# Reading an interface: a minibinder on a DUF503 domain

The target is a DUF503 domain-containing protein from Syntrophomonadaceae; DUF marks a domain of unknown function. The structures and the rankings here all come out of a structure prediction model, not an experiment, so whether any of these designs really binds is unknown.

Target sequence: MVVIYGKVELHLPYSQSLKEKRQVVKSISDRVRKRFNISIAEVAGHNLWQASTLGFSAVAKSYAETERFVQALKETLDLHDEEAHVIDFEYDYVGPQP

Starting design, a minibinder of 86 residues: SNPEAESKIILIEFLIAAIVAVGDDDPELIRLVIARIKQLLNELSEEDRQEAFARIEKMIEEEADPENKERLRAVLEELKAARKSQ

Predicted complex (target, then binder):
């Protein structure tokens, strides 16, 4: 198995309050958790109406699946396209030598 | 702490969460994850290293599953001991 970990920076152009931003972030996080066995949480931007940084980690079955996992995660995050935009996606991984 | 140190502490927190997710399924992967955490900790000042330990202690306190609590306590003790053996 391989561990994948990283950070995602989100821009929420239409959010007009902390409550609205938190609702969007929660919706994204819940959707991601439903699709993946993943740990994900807001780690920066807690007091910002239109920005959020999410940290994450997950387990993939193999190195061959890591690229598919990352692509699927990006696609899942982009499903909130009108509410949130992925500005940056940084990750690394830990596992046995391929 | 500076932004680079904060970023490393955040990555350590999510690597700790990954240990819980792996559980007993892959002991070799757990060893590799611990080694990566040690590498990140070695890049931190003593002050930032202590902050990372404090965040791990908070994660242990908030962990609801007693088996995961015990697992994480063992990991934290290993991380603290590693600095002294270098």
């Amino acid at each position: 198995m391989v561990v994948i970990y990283g950070k995602v920076e989100l821009h929420l152009p239409y959010s007009q309050s902390l409550k609205e931003k938190r609702q969007v972030v929660k919706s994204i996080s819940d959707r991601v958790r439903k699709r993946f066995n993943i740990s994900i949480a807001e780690v920066a931007g807690h007091n910002l109406w239109q920005a959020s940084t999410l940290g994450f980690s997950a387990v993939a079955k193999s190195y061959a699946e890591t690229e598919r996992f990352v692509q699927a995660l990006k696609e899942t995050l982009d499903l909130h396209d009108e509410e949130a935009h992925v500005i940056d996606f940084e990750y690394d991984y830990v596992g046995p030598q391929p | 702490s500076n932004p680079e140190a904060e970023s490393k502490i955040i990555l350590i927190e999510f690597l700790i969460a990954a240990i819980v997710a792996v559980g007993d399924d892959d002991p070799e992967l757990i060893r590799l994850v611990i080694a990566r955490i040690k590498q990140l900790l070695n890049e931190l000042s003593e002050e930032d290293r202590q902050e990372a330990f404090a965040r791990i202690e908070k994660m242990i306190e908030e962990e609801a599953d007693p088996e995961n609590k015990e697992r994480l306590r063992a990991v934290l003790e290993e991380l603290k001991a590693a600095r002294k053996s270098q």

## How the starting design sits

In the predicted pose, two binder helices cover a sheet of target strands. Helix 1 supplies I10, L11, F14, L15, A18 and V22, a mostly nonpolar row running past target V43, Y5, G55, F56, S57, V3 and V59. F14 sits deepest in that row, and its backbone also hydrogen-bonds to target S57. The loop after helix 1 brings D26 to target M1. Helix 2 lays L29, L32 and V33 along target M1, V2, V3, V94, G95 and P96, while R36 forms a salt bridge with target D92 and hydrogen bonds to Y5 and the backbone of Y93.

Each candidate below changes the incumbent, meaning the best-ranked design so far. Try to guess each answer before reading on.

## The end of helix 1 and the loop

What happens when V22, near the end of helix 1, takes the mutation V22->R?

Result: the candidate ranks lower, and the incumbent stays. R22 still touches target V59, as V22 did, but nearby D26 loses its contact with M1 and L29 loses V2. A likely reason is that a long, charged side chain suits nonpolar V59 less well than valine does.

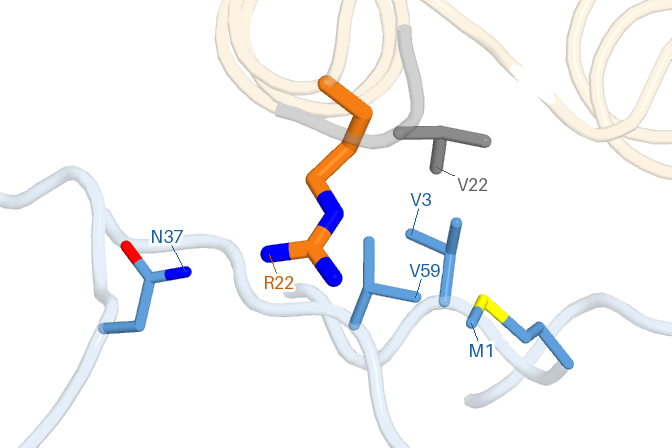
Close-up of V22->R, with the old side chain in gray, the new one in orange, and target M1, V3, N37 and V59 in blue. Only one of the repeated predictions is pictured each time, with dashes for its possible hydrogen bonds; the text follows the consensus of the predictions, so the two can differ.

Can I10, early in helix 1, become leucine while loop residue D25 becomes methionine (I10->L, D25->M)?

Result: this pair ranks much lower and is dropped. L10 keeps I10's contact with target V43, and M25 only grazes M1, V3 and V59. Elsewhere, D26 loses its contact and hydrogen bond to M1, and R36 loses its bond to the backbone of Y93. The two mutations arrive together, so neither can be blamed alone, and the contacts don't fully account for so large a drop.

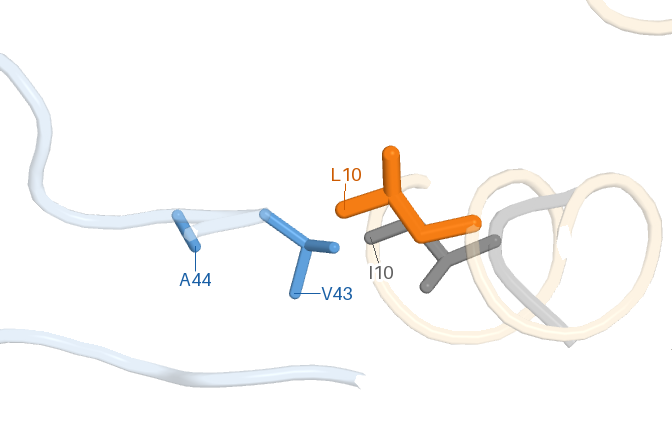
Close-up of I10->L beside target V43 and A44.

## Helix 2 at G95 and P96, and the middle of helix 1

How does the design respond to L15->I on helix 1 together with L32->N on helix 2?

Result: it ranks much lower, so both mutations are discarded. I15 still meets target Y5. L32 had rested against G95 and P96; N32 instead hydrogen-bonds to the backbone of G95. Perhaps polar asparagine repays too little of the nonpolar contact it gives up, but L15->I may share the blame.

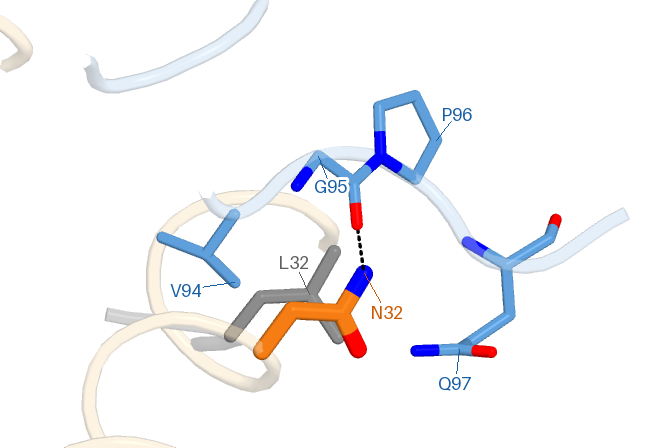
Close-up of L32->N near target V94, G95, P96 and Q97.

What if the same helix 2 position takes isoleucine, L32->I, while A17 on helix 1 becomes proline, A17->P?

Result: the candidate ranks higher, and both mutations carry forward. I32 keeps the contact with G95 and P96, and P17 now rests on target S39, which A17 only brushed. Yet D26 and R36 lose their hydrogen bonds to the backbones of M1 and Y93, so losing those bonds need not sink a design. The contacts don't settle which mutation helps, and proline inside a helix is usually a risk.

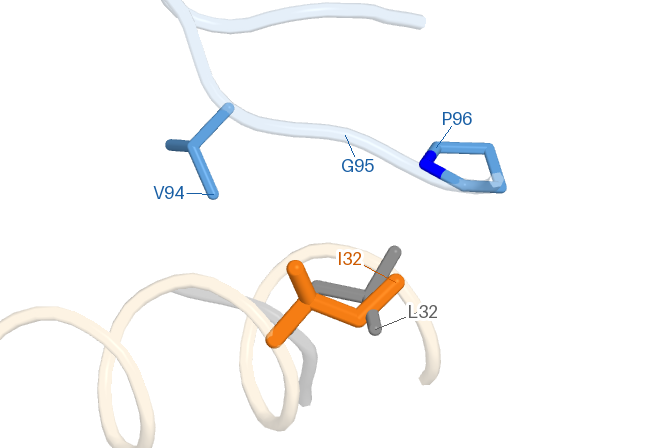
Close-up of L32->I near target V94, G95 and P96.

## Position 14 and its neighbors

F14 is the large aromatic residue in the middle of helix 1. Does F14->M keep its place?

Result: it ranks higher, and M14 joins the incumbent. F14 had reached S39, I40, A41, V43, G55, F56 and S57; M14 holds on to G55 and F56, and the backbone bond to S57 remains. S7 regains a hydrogen bond to target K7, and R36 regains the one to the backbone of Y93. Methionine is still nonpolar, but the contacts alone wouldn't predict this gain.

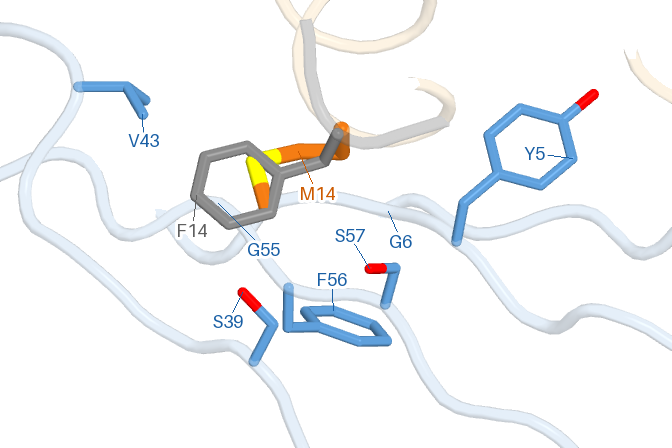
Close-up of F14->M among target Y5, G6, S39, V43, G55, F56 and S57.

Does position 17 need its proline, or will P17->T do?

Result: the candidate ranks about level, so the incumbent keeps P17. Both side chains only skim target S39 and S57, which fits a position at the rim where the choice matters little.

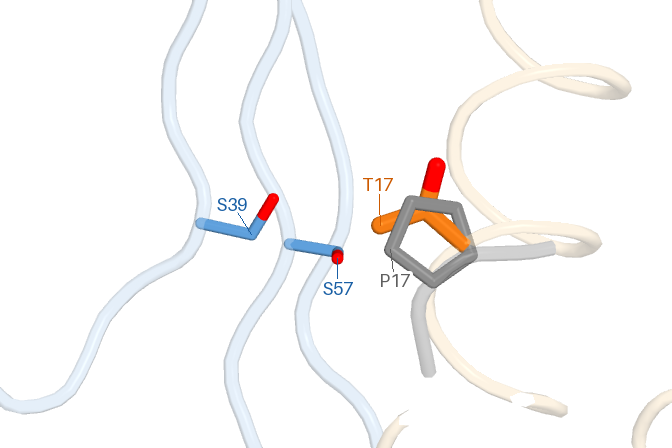
Close-up of P17->T beside target S39 and S57.

What follows from a branched side chain at position 14 and a neutral one at position 36, M14->I with R36->Q?

Result: this candidate ranks lower, and neither mutation is kept. I14 stays on G55, gains Y5 and K7, and loses F56, with the backbone bond to S57 intact. At helix 2, Q36 merely grazes Y5 and V94, whereas R36 made hydrogen bonds and a salt bridge with D92. Neutral glutamine cannot replace that charge pairing, a plausible cause, though M14->I is not tested separately.

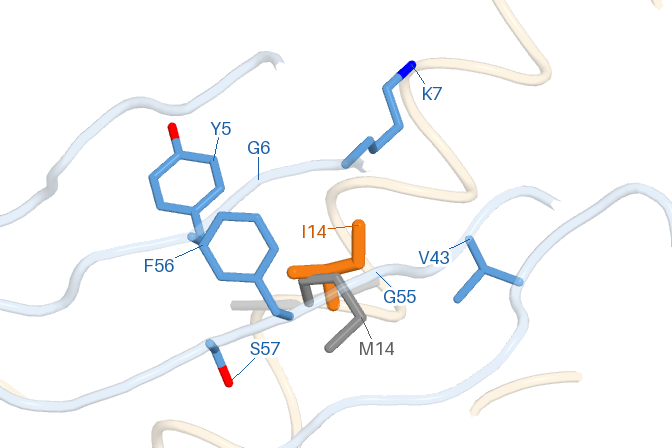
Close-up of M14->I among target Y5, G6, K7, V43, G55, F56 and S57.

A18 is a small residue on helix 1, facing the sheet. Would a longer, charged one, A18->K, find more to hold?

Result: it ranks much lower, and A18 stays. K18 does find more: beyond A18's contact with target V3, it touches S57, A58 and V59 and hydrogen-bonds to S39. As this mutation stands alone, the drop belongs to it. Probably a bulky, charged chain fits poorly where a small one sat against nonpolar V3.

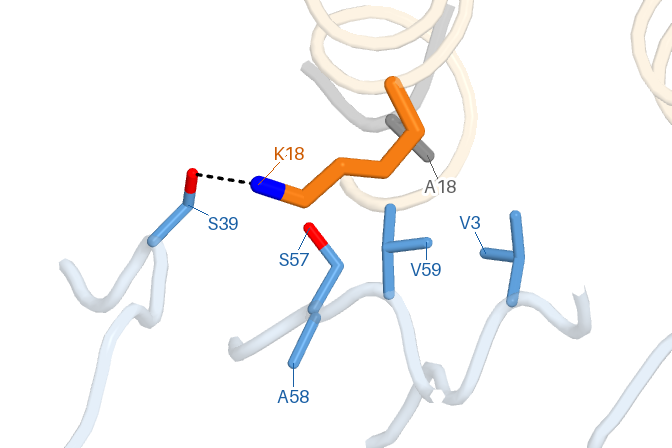
Close-up of A18->K near target V3, S39, S57, A58 and V59.

## Along helix 2, and back across to helix 1

Does it matter which branched nonpolar residue sits at position 32, if I32->L restores the original leucine?

Result: hardly, since the candidate ranks about level and I32 remains. Both residues cover G95 and P96. The near tie suggests that L32->I contributed little to the earlier gain, though the incumbent has changed since then.

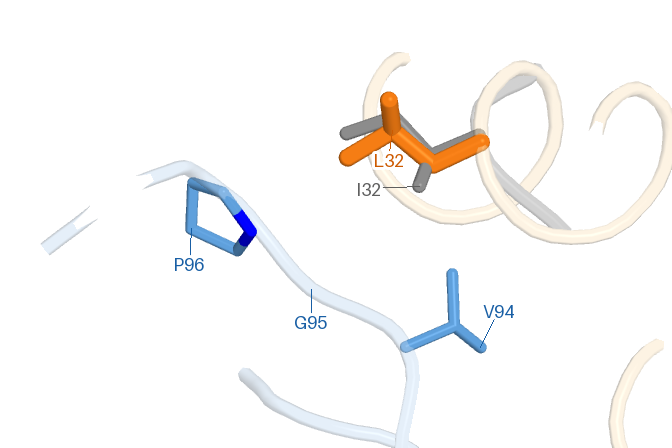
Close-up of I32->L near target V94, G95 and P96.

What do three mutations do together: E13->L and A18->R on helix 1, with L29->G on helix 2?

Result: the trio ranks much lower, and none is adopted. L13 finds no steady contact, where E13 had grazed V43. R18 touches V3 and S57 and hydrogen-bonds to S57. G29 only brushes M1, while L29 had covered M1 and V3. Glycine has no side chain to fill that space, and R18 repeats the charge of K18; either could contribute, but the trio doesn't separate them.

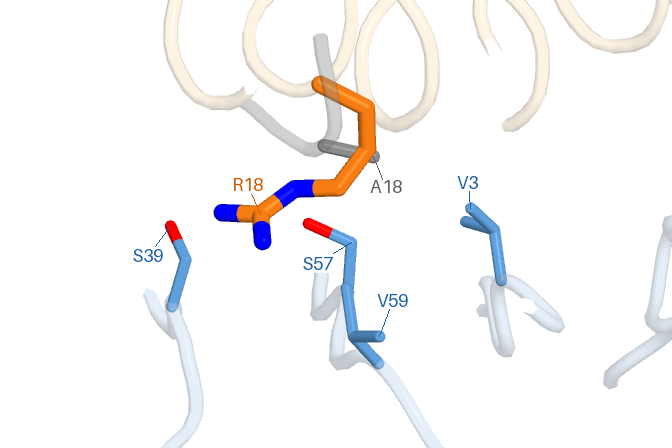
Close-up of A18->R near target V3, S39, S57 and V59.

How does the interface take charges in helix 1, L11->D and L15->R, along with V33->M on helix 2?

Result: the candidate ranks much lower, and the incumbent is unchanged. The model no longer places this binder with confidence, so its new contacts can't be read. Before, L11 lay on Y5 and G6, L15 on Y5, and V33 on V3. Putting charges in place of two nonpolar leucines is a reasonable suspect, with the share of V33->M unknown.

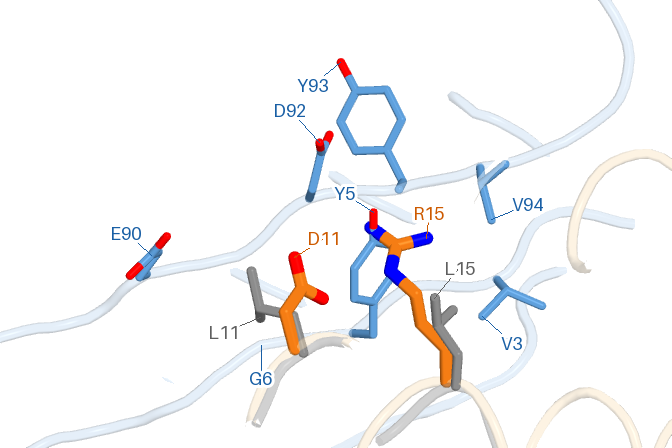
Close-up of L15->R and L11->D laid onto the earlier design's pose, near target V3, Y5, G6, E90, D92, Y93 and V94.

## The Y5 patch

What if position 11 turns aromatic, L11->F, while E6->M and V22->I change the two ends of helix 1?

Result: this one ranks higher, and all three mutations carry forward. F11 keeps Y5 and G6 and adds target E90. M6 has no steady contact, and I22 still grazes V3 and V59. S7 switches its hydrogen bond from K7 to E90, E13 gains V43, and M14 gains S39. The larger nonpolar surface of phenylalanine may help at Y5, but the three mutations are not separated.

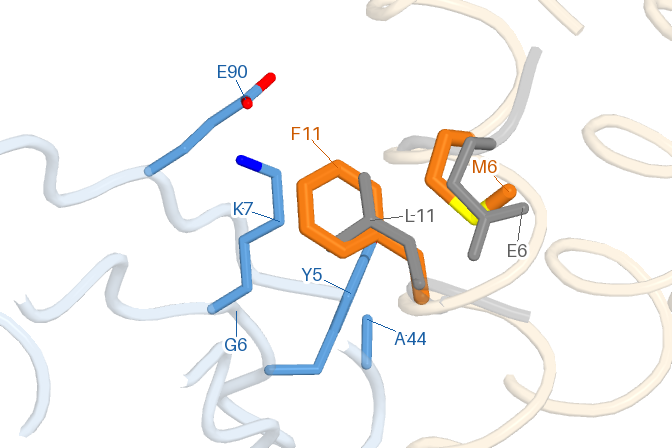
Close-up of L11->F and E6->M near target Y5, G6, K7, A44 and E90.

## Position 29 and the nonpolar row

Can L29, on helix 2, be trimmed to valine, L29->V?

Result: the ranking is about level, so L29 stays. V29 keeps M1, gives up V3 and picks up P96, while I22 gains M1. Both side chains are nonpolar, which may be what counts here.

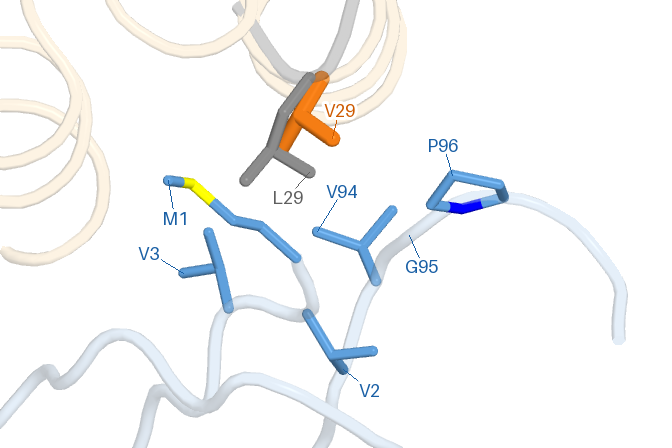
Close-up of L29->V near target M1, V2, V3, V94, G95 and P96.

And if polarity enters at several places at once, with L15->Q on helix 1 and L29->E and I32->T on helix 2?

Result: the candidate ranks much lower and is set aside. Again the model gives no pose it trusts, so only the old contacts can be described: L15 on Y5, L29 on M1 and V3, I32 on G95 and P96. Replacing nonpolar residues with polar or charged ones likely weakens the predicted fit, though no single mutation can be singled out.

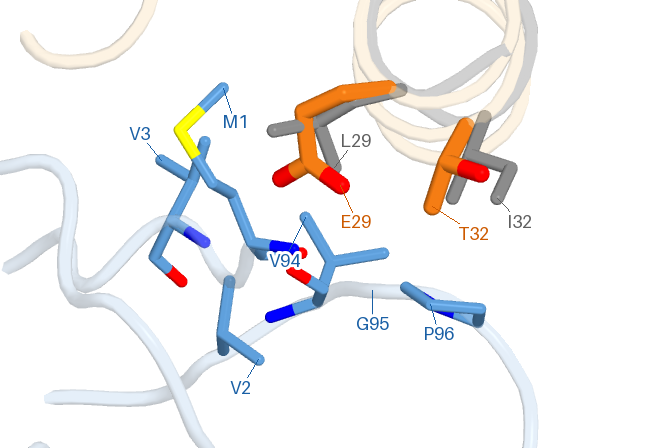
Close-up of L29->E and I32->T laid onto the earlier design's pose, near target M1, V2, V3, V94, G95 and P96.

How much side chain does helix 1 need, if I10->A, F11->L and M14->A shrink it together?

Result: the candidate ranks lower, and the incumbent holds. A10 keeps V43 but loses K7; L11 keeps Y5 and G6 but trades E90 for K7; A14 keeps G55, F56 and the backbone bond to S57 but loses S39. Lost nonpolar bulk is a fair inference, shared among all three.

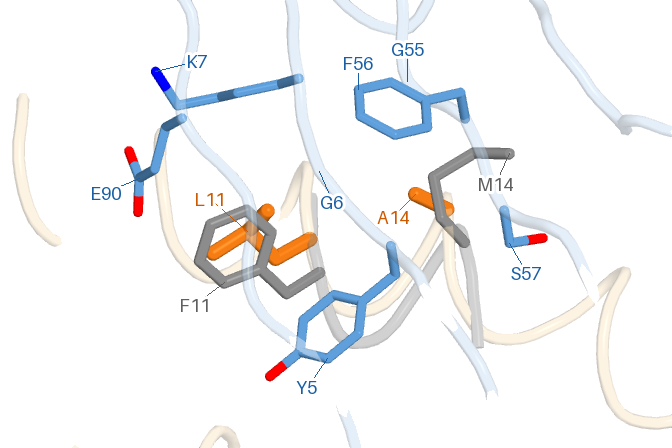
Close-up of M14->A and F11->L near target Y5, G6, K7, G55, F56, S57 and E90.

Will A18->S on helix 1 and L29->M on helix 2 be accepted together?

Result: they rank about level, so neither is carried forward. S18 still sits on V3, and serine is nearly as small as alanine. M29 spreads over M1, V2, V3, V94 and G95, farther than L29 did, yet the wider contact brings no clear gain.

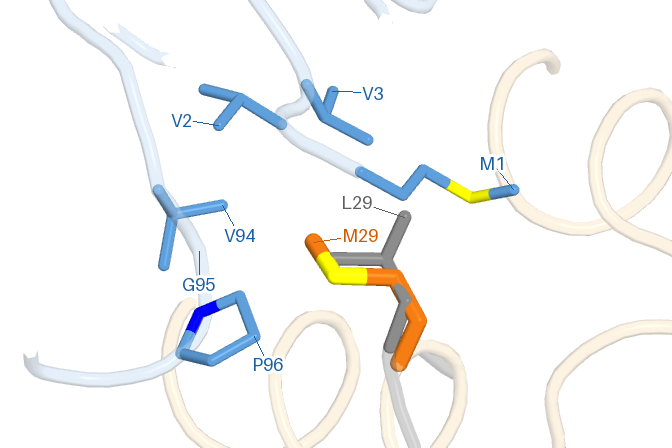
Close-up of L29->M near target M1, V2, V3, V94, G95 and P96.

## The overall best

The best design carries E6->M, L11->F, F14->M, A17->P, V22->I and L32->I, and it ranks much higher than the start.

Final design: SNPEAMSKIIFIEMLIPAIVAIGDDDPELIRIVIARIKQLLNELSEEDRQEAFARIEKMIEEEADPENKERLRAVLEELKAARKSQ

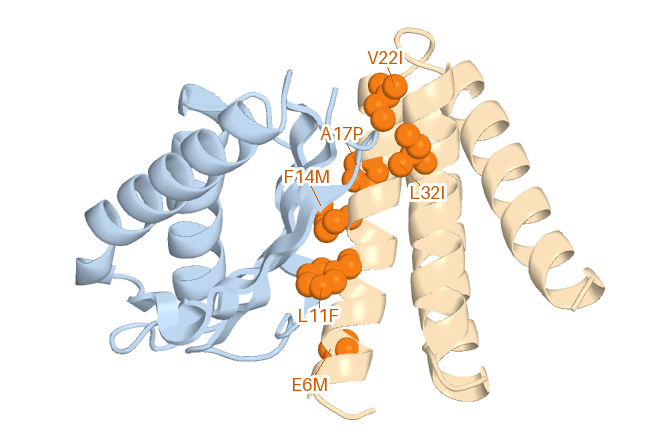
The whole final complex, with the target in pale blue, the binder in pale orange, and the side chains that differ from the start as orange spheres.

## What this target wants from a binder

The predictions favor a nonpolar row on helix 1. Position 11 meets Y5 and G6, where phenylalanine appears in a gain shared with other mutations. Position 14 favors methionine over phenylalanine; isoleucine and alanine there appear only in lower-ranked combinations. I10 and L15 are best left alone for now, since every candidate that changes them ranks lower, always with other mutations alongside.

Position 18 should stay small: lysine alone costs a great deal, and arginine appears in a similar drop. Position 22 favors valine or isoleucine over arginine, and position 17 accepts proline or threonine about equally.

On helix 2, positions 29 and 32 want nonpolar side chains against M1, V3, G95 and P96. Leucine or valine serves at 29, and leucine or isoleucine at 32, while glycine or polar replacements occur only in combinations that fall far. R36 is worth keeping for its pairing with D92, although its loss was tested only beside another mutation.

Above all, the predictions advise against putting charge into the nonpolar row, and against judging a candidate by how much it touches: K18 gains contacts and falls, while M14 gives some up and rises.